# Tuning a minibinder against a Halomonas HTH domain protein

The binder covers a patch of helices and adjoining loops on its target, a helix-turn-helix (HTH) domain protein from Halomonas. Nonpolar side chains lie across this surface, with acidic and basic ones around them. The binder, a 76-residue minibinder, meets it with helices 1 and 3.

Target sequence: MSTASHTCDTDPSDPPPRRCPDLDVRDLEQRTRLMRIITRLIAISDLGSRDIARRAGLPMQKISDLLAGRLEQLTLDELRTLRRTIDPEFTAS

Starting binder sequence: SRAKFKKVKKRVEEYSKEVKEKLKKLKKKGRDVKKAESKFEIFESQFENFTGDDSKELDRLFYQALTIKEMAEDIQ

Computed backbone of the complex, before any changes:
Amino acid sequence: MSTASHTCDTDPSDPPPRRCPDLDVRDLEQRTRLMRIITRLIAISDLGSRDIARRAGLPMQKISDLLAGRLEQLTLDELRTLRRTIDPEFTAS
Amino acid sequence: SRAKFKKVKKRVEEYSKEVKEKLKKLKKKGRDVKKAESKFEIFESQFENFTGDDSKELDRLFYQALTIKEMAEDIQ
């Protein structure tokens, strides 16, 4: 049996410590994928940038940055807000 | 931090190599790679001209590379 256990966030008293994955790269991957999802949702919805910005409470520049792929200009919190704004079924916040 | 910057840059380089090889294989199979190739050419030009330590510009390059990689994986 060669099943490897990956335990980054369990049992602080038992298993030997393991290094968590590189959080900087993982964060960038999360933001990239979320931006791709939001861009696809915008395209399906036919919503305009001005309408989306108004609903999300964000400046129109943030929508422009999203559509231009300027990852460094958007935080995860802003991306989550946009996702929630465009996908009303996700608004169980 | 300089270690973080190096890790991200290395990952961008890895994605770039993976995309290049993937698109080459898809093109040999006769798949339509025009959209992904166009984006990859823009990415390559920007990454080749990237000579500074600007982490914001590097994050943008990371976004482009991973996006193109996933586009290529979706090609039938």

Every structure and every verdict on binding here comes from computation, not from experiment. Each mutant alters the binder and is compared with its parent, the best design so far.

## Mutant 1: Tyr15Gly

Q: Tyr15, on binder helix 1, forms a hydrogen bond with target Glu29. What happens when Tyr15Gly removes the side chain?

A: Computed binding goes down sharply, and the parent stays. The mutant cannot be placed reliably on the target, so its contacts are unknown. Losing the hydrogen bond is a likely cause, and glycine may also loosen the helix.

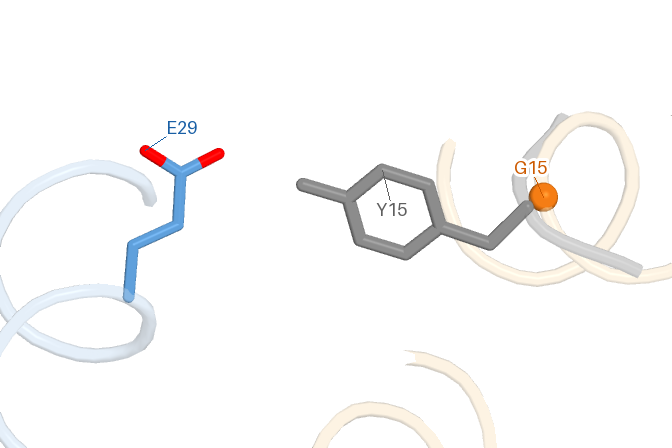
Tyr15Gly is laid onto the parent's pose near target Glu29, with the old side chain in gray, the new residue in orange and target residues in blue. Here and below, any dashes link polar atoms that lie close in one sampled model; the discussion ignores those that don't recur across predictions.

## Mutant 2: Phe62Ser and Met71Glu

Q: On binder helix 3, Phe62 rests against target Val25, Leu28 and Glu29, while Met71 only grazes target Arg36. How do Phe62Ser and Met71Glu fare together?

A: The mutant ranks far lower and has no dependable docking position. Small, polar serine probably leaves bare the nonpolar patch that the ring covers, although the two mutations cannot be judged separately.

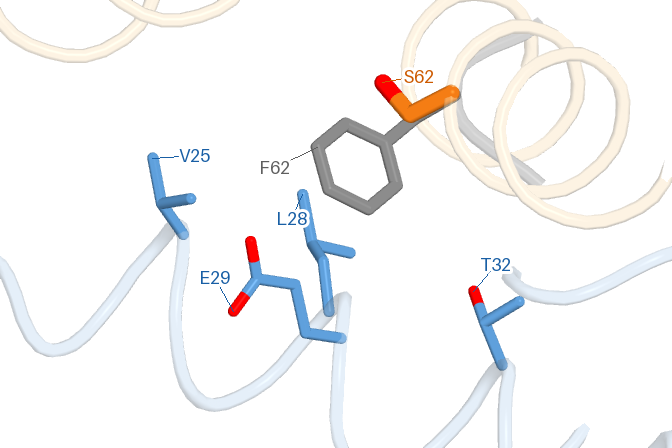
Phe62Ser is overlaid on the parent's pose beside target Val25, Leu28, Glu29 and Thr32.

## Mutant 3: Arg11Gln and Phe62Leu

Q: Arg11, on binder helix 1, touches target Val25 and forms a salt bridge with Glu29, and binder Phe62 contacts both of these along with Leu28. What do Arg11Gln and Phe62Leu do?

A: The pair is predicted to diminish binding greatly, and no trustworthy complex emerges. Glutamine lacks the charge for a salt bridge, and leucine offers less surface than an aromatic ring. Either loss could be responsible.

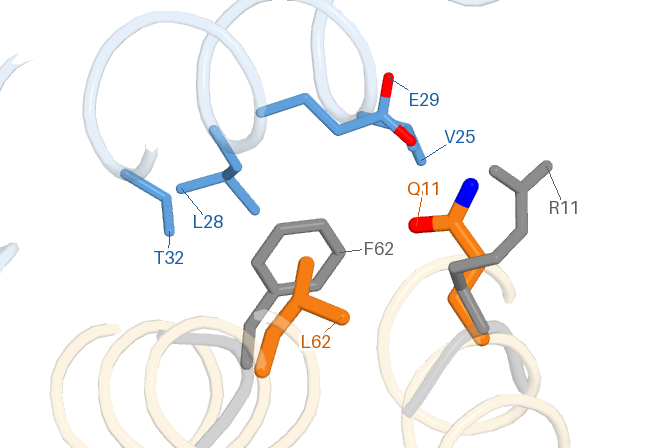
Arg11Gln and Phe62Leu appear on the parent's pose with target Val25, Leu28, Glu29 and Thr32.

## Mutant 4: Tyr63Asp and Leu66Ala

Q: On binder helix 3, Tyr63 lies against target Thr32, Met35, Gly69 and Leu71, and Leu66 against target Glu29 and Thr32. What follows from Tyr63Asp with Leu66Ala?

A: This mutant ranks lower, and its placement is uncertain. Both mutations strip away bulk around target Thr32, and aspartate brings a charge to a largely nonpolar site. Each may contribute.

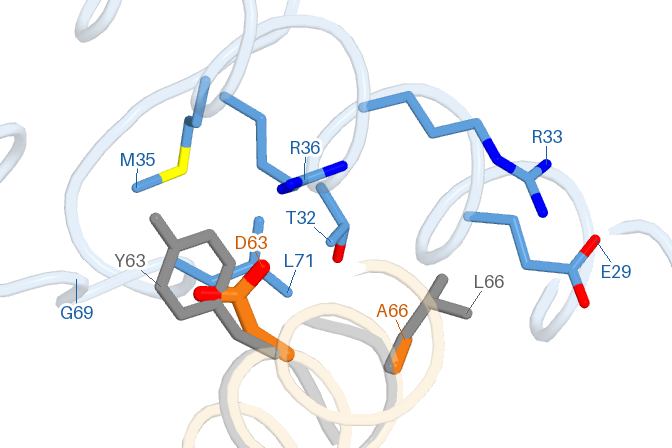
Tyr63Asp and Leu66Ala are laid onto the parent's pose among target residues including Glu29, Thr32, Met35 and Leu71.

## Mutant 5: Leu66Met

Q: Binder Leu66 sits against target Glu29 and Thr32. What is the effect of Leu66Met alone?

A: Computed binding goes down steeply, leaving no reliable model of the complex. Methionine is also nonpolar, but it is unbranched and more flexible, so the position seems to depend on leucine's shape.

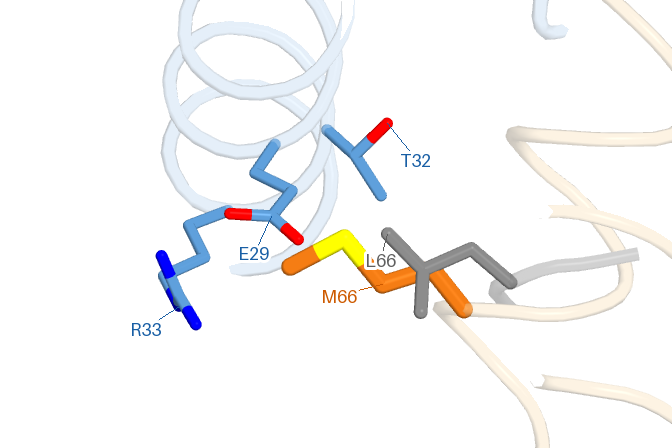
Leu66Met is shown with target Glu29, Thr32 and Arg33.

## Mutant 6: Tyr15Ser

Q: Binder Tyr15 is hydrogen-bonded to target Glu29. How does Tyr15Ser, with a hydroxyl on a shorter side chain, compare?

A: It ranks far lower and finds no convincing fit. Serine's hydroxyl sits close to the backbone and probably cannot span the distance to target Glu29.

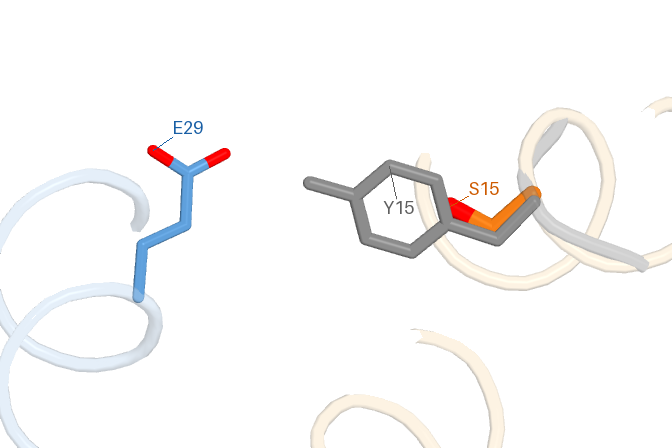
Tyr15Ser is superimposed on the parent's pose opposite target Glu29.

## Mutant 7: Lys22Leu and Asp74Glu

Q: Lys22, on binder helix 1, has no consistent contact with the target, and Asp74, on helix 3, just brushes target Arg36. What comes of Lys22Leu with Asp74Glu?

A: Computed binding goes up, and both mutations pass into the new parent. Glu74 forms a salt bridge with target Arg36, while Leu22 still makes no lasting contact. Glutamate's extra methylene plausibly brings the charge within reach, but leucine could also help by favoring the helix, so neither earns sole credit.

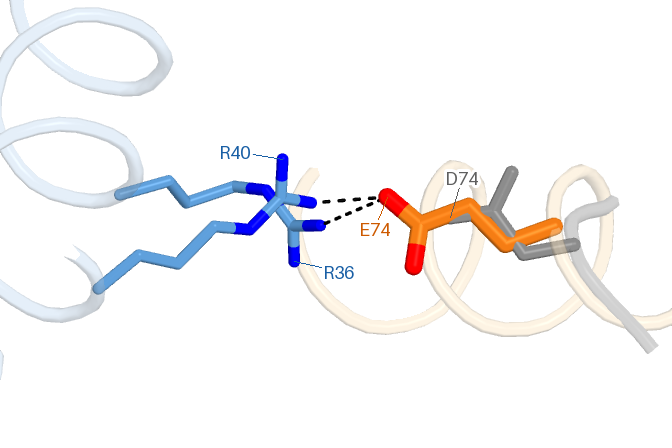
Asp74Glu is shown beside target Arg36 and Arg40.

## Mutant 8: Leu66Arg and Glu70Ser

Q: Binder Leu66 touches target Glu29 and Thr32. One turn along helix 3, Glu70 leans on target Arg33 and forms salt bridges with Arg33 and Arg36. Where does a mutant with Leu66Arg and Glu70Ser rank?

A: It ranks far lower than the parent, with no clear docking position. Together the mutations add a positive charge and remove a negative one near the target's arginines, which is probably unfavorable. Losing leucine's fit may matter too.

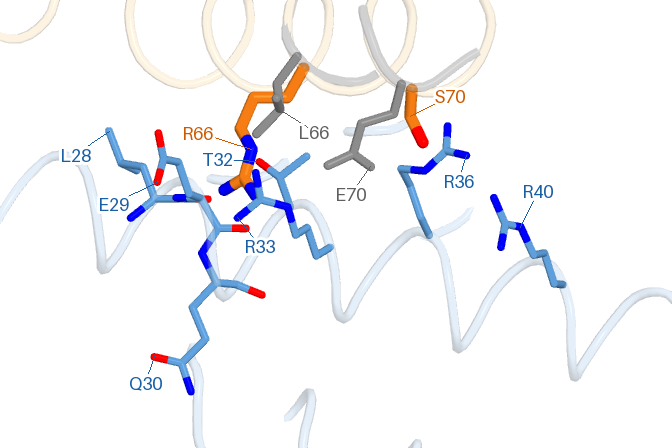
Leu66Arg and Glu70Ser are laid onto the parent's pose near target residues including Glu29, Thr32, Arg33 and Arg36.

## Mutant 9: Tyr15Phe

Q: Tyr15Phe keeps the binder's ring and removes the hydroxyl that bonds to target Glu29. What is the result?

A: The mutation is predicted to diminish binding severely, and the complex is left uncertain. Taken with glycine and serine, this suggests that position 15 needs both the hydroxyl and the ring that holds it out toward the target.

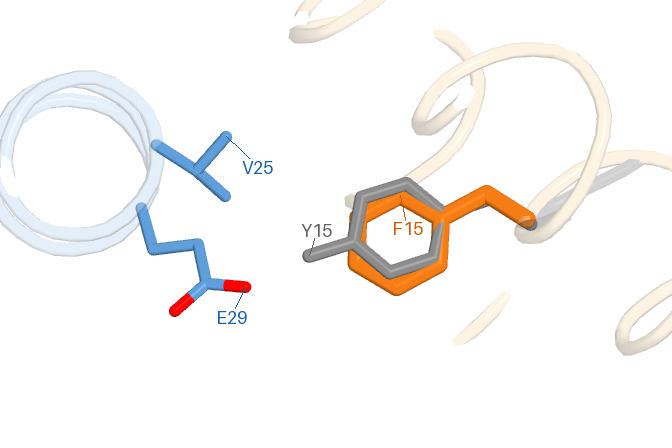
Tyr15Phe is overlaid on the parent's pose with target Val25 and Glu29.

## Mutant 10: Lys4Asp and Tyr63Ile

Q: Lys4, on binder helix 1, touches target Asp24, and binder Tyr63 lies among target Thr32, Met35, Gly69 and Leu71. What do Lys4Asp and Tyr63Ile do together?

A: Computed binding goes far down, and the binder cannot be positioned with confidence. Asp4 may repel target Asp24, and isoleucine may fill the ring's space poorly. This mutant cannot distinguish the two explanations.

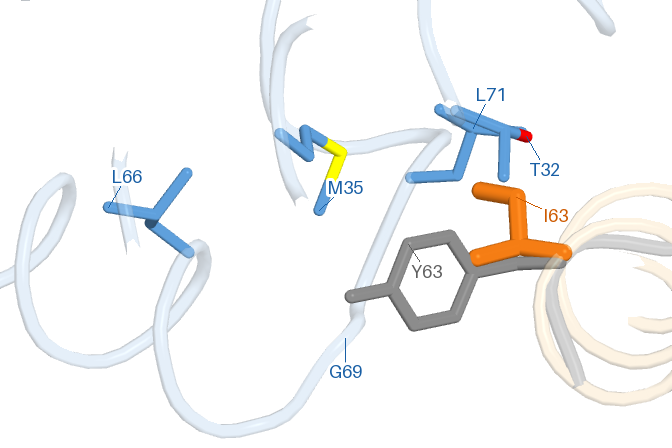
Tyr63Ile is laid onto the parent's pose near target residues including Thr32, Met35, Gly69 and Leu71.

## Mutant 11: Glu70Lys

Q: Binder Glu70 pairs with target Arg33 and Arg36. What happens when Glu70Lys reverses its charge?

A: The mutant ranks far lower and yields no credible bound arrangement. Lysine presumably turns attraction to these arginines into repulsion.

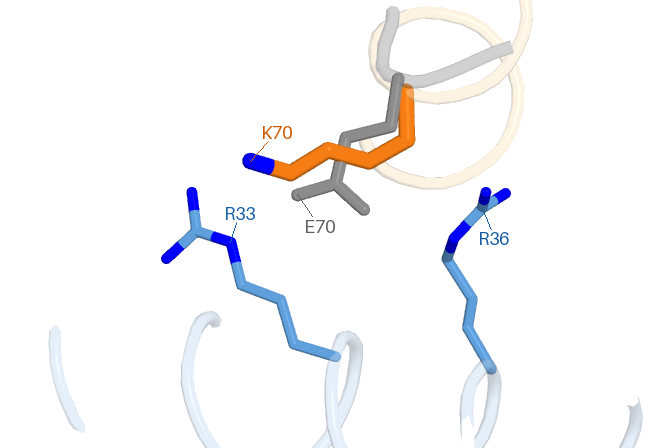
Glu70Lys appears on the parent's pose with target Arg33 and Arg36.

## Mutant 12: Arg60Trp

Q: Arg60, on binder helix 3, lies against target Arg70 and Glu72, close to the like charge of Arg70. How does Arg60Trp fare?

A: Computed binding goes down by a wide margin, and the new contacts cannot be read reliably. Any relief from repulsion seems to be outweighed, perhaps because attraction to target Glu72 is lost or because the rigid ring fits poorly.

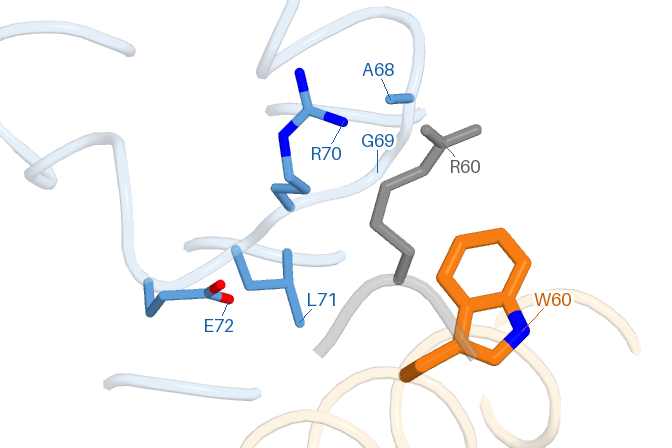
Arg60Trp is shown with target residues Ala68 through Glu72.

## Mutant 13: Lys4Arg

Q: Binder Lys4 rests against target Asp24. What does Lys4Arg, an exchange of basic side chains, do?

A: It is predicted to boost binding, and the mutant becomes the parent. Arg4 keeps the contact with target Asp24 and adds a salt bridge to it. Arginine's longer reach and broad guanidinium group probably meet the carboxylate more easily.

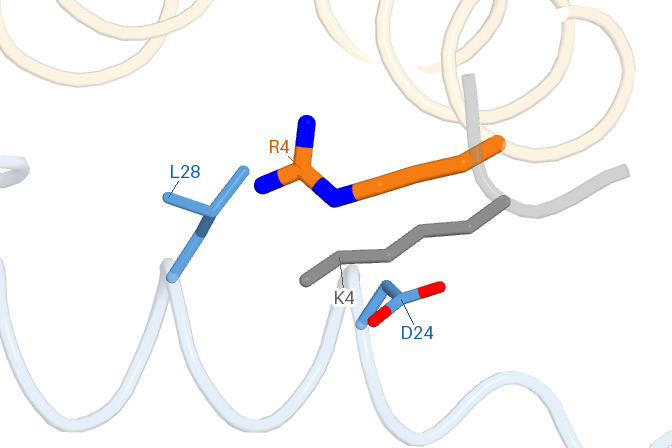
Lys4Arg is shown beside target Asp24 and Leu28.

## Mutant 14: Asp59Ser

Q: Asp59, on binder helix 3, sits against target Leu28. How does Asp59Ser compare?

A: It ranks far higher and takes over as parent. Ser59 only skims target Leu23, Leu28, Leu71 and Glu72. Elsewhere, binder Arg4, Phe5 and Val8 all gain contact with target Leu23, and Arg4 no longer rests on Asp24. The likely benefit is the removal of a charge from among the target's leucines, which may let Leu23 settle against helix 1.

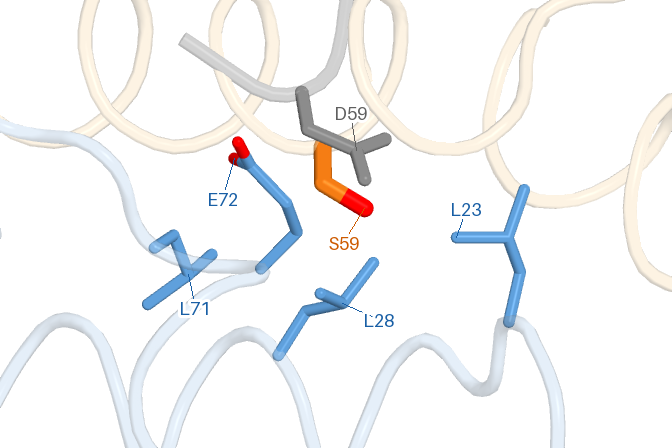
Asp59Ser is shown with target Leu23, Leu28, Leu71 and Glu72.

## Mutant 15: Val8Leu

Q: Val8, on binder helix 1, now touches target Leu23, Val25 and Leu28. What happens when Val8Leu enlarges it?

A: Computed binding goes down, so valine stays. Leu8 contacts target Leu23 and Leu28 but loses Val25. Binder Ser59 gains a hydrogen bond to the backbone of target Asp22, while binder Phe5 and Ser55 lose contact with Leu23. The extra bulk probably disturbs a closely fitted cluster.

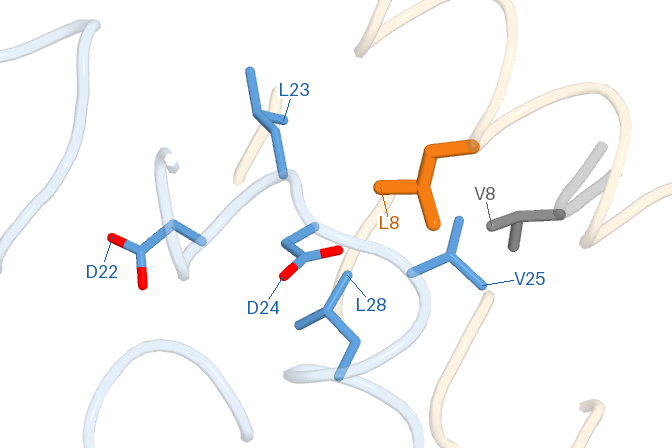
Val8Leu is shown with target Asp22, Leu23, Asp24, Val25 and Leu28.

## Mutant 16: Ser59Leu

Q: Binder Ser59 makes only glancing contact with target Leu23, Leu28, Leu71 and Glu72. What does Ser59Leu bring?

A: The ranking is essentially unchanged, and the parent keeps serine. Leu59 nestles against target Leu28, Leu71 and Glu72. Binder Ser1 picks up target Asp9, and binder Ser55 loses target Leu23. Since serine and leucine do about equally well, the gain over aspartate probably reflects charge more than size.

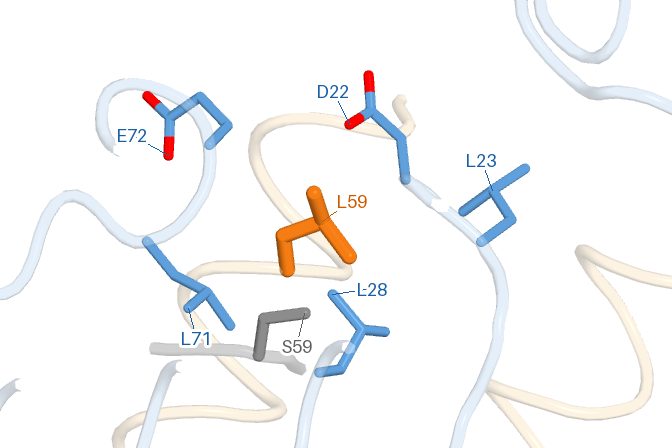
Ser59Leu is shown with target Asp22, Leu23, Leu28, Leu71 and Glu72.

## Mutant 17: Tyr63Phe

Q: Binder Tyr63 contacts target Thr32, Met35, Gly69 and Leu71. What happens when Tyr63Phe removes its hydroxyl?

A: Computed binding holds about level, and the parent is retained. Phe63 touches the same target residues, so the ring appears to do the work here. The same exchange is costly at position 15, where tyrosine has a hydrogen-bond partner on the target.

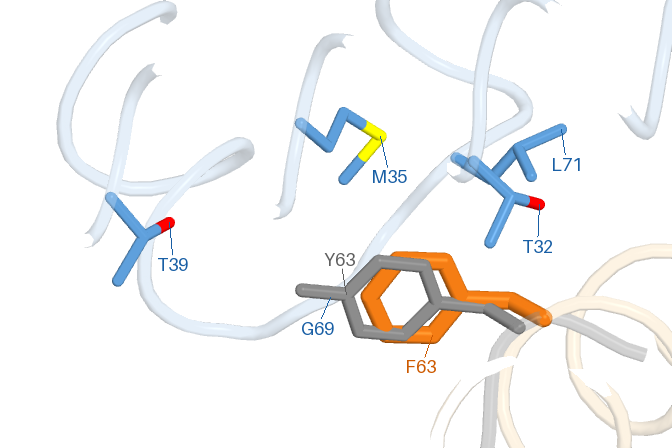
Tyr63Phe is shown with target Thr32, Met35, Thr39, Gly69 and Leu71.

## The resulting design

The best design is mutant 14, which carries Lys4Arg, Lys22Leu, Asp59Ser and Asp74Glu. It ranks far higher than the starting binder, and its interface is predicted with confidence.

Final binder sequence: SRARFKKVKKRVEEYSKEVKELLKKLKKKGRDVKKAESKFEIFESQFENFTGDDSKELSRLFYQALTIKEMAEEIQ

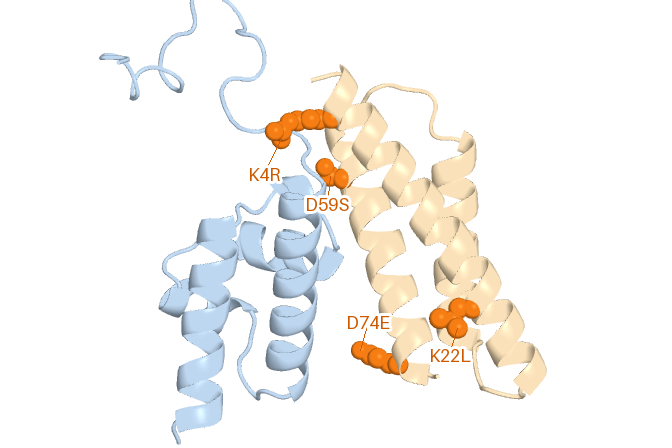
The whole final complex shows the target in pale blue and the binder in pale orange, with side chains that differ from the start as orange spheres.

## What this target wants from a binder

The predictions favor a closely fitted nonpolar center. Binder Val8 and Phe62 cover target Val25 and Leu28, binder Leu66 meets Glu29 and Thr32, and an aromatic ring at binder position 63, either tyrosine or phenylalanine, lies against Met35 and Leu71. Binder position 59 does better uncharged, as serine or leucine. In the final model, binder Arg4, Phe5, Val8 and Ser55 gather around target Leu23. Arginine outranks lysine at position 4, although its salt bridge to target Asp24 is absent from that model.

Around the center, the predictions favor matched polar partners. Target Glu29 takes a hydrogen bond from binder Tyr15 and a salt bridge from Arg11, and target Glu72 pairs with binder Arg60. Glutamates at binder positions 70 and 74 engage target Arg36, with Glu74 also reaching Arg40.

The predictions argue against aspartate at binder position 59, lysine at 70, tryptophan at 60, and glycine or serine at 15. Replacing the ring at 62 or 63 with a nonaromatic side chain also looks risky, though that evidence comes only from double mutants. Even the conservative-looking Tyr15Phe, Leu66Met and Val8Leu lower computed binding, so exact reach and shape appear to matter at these positions.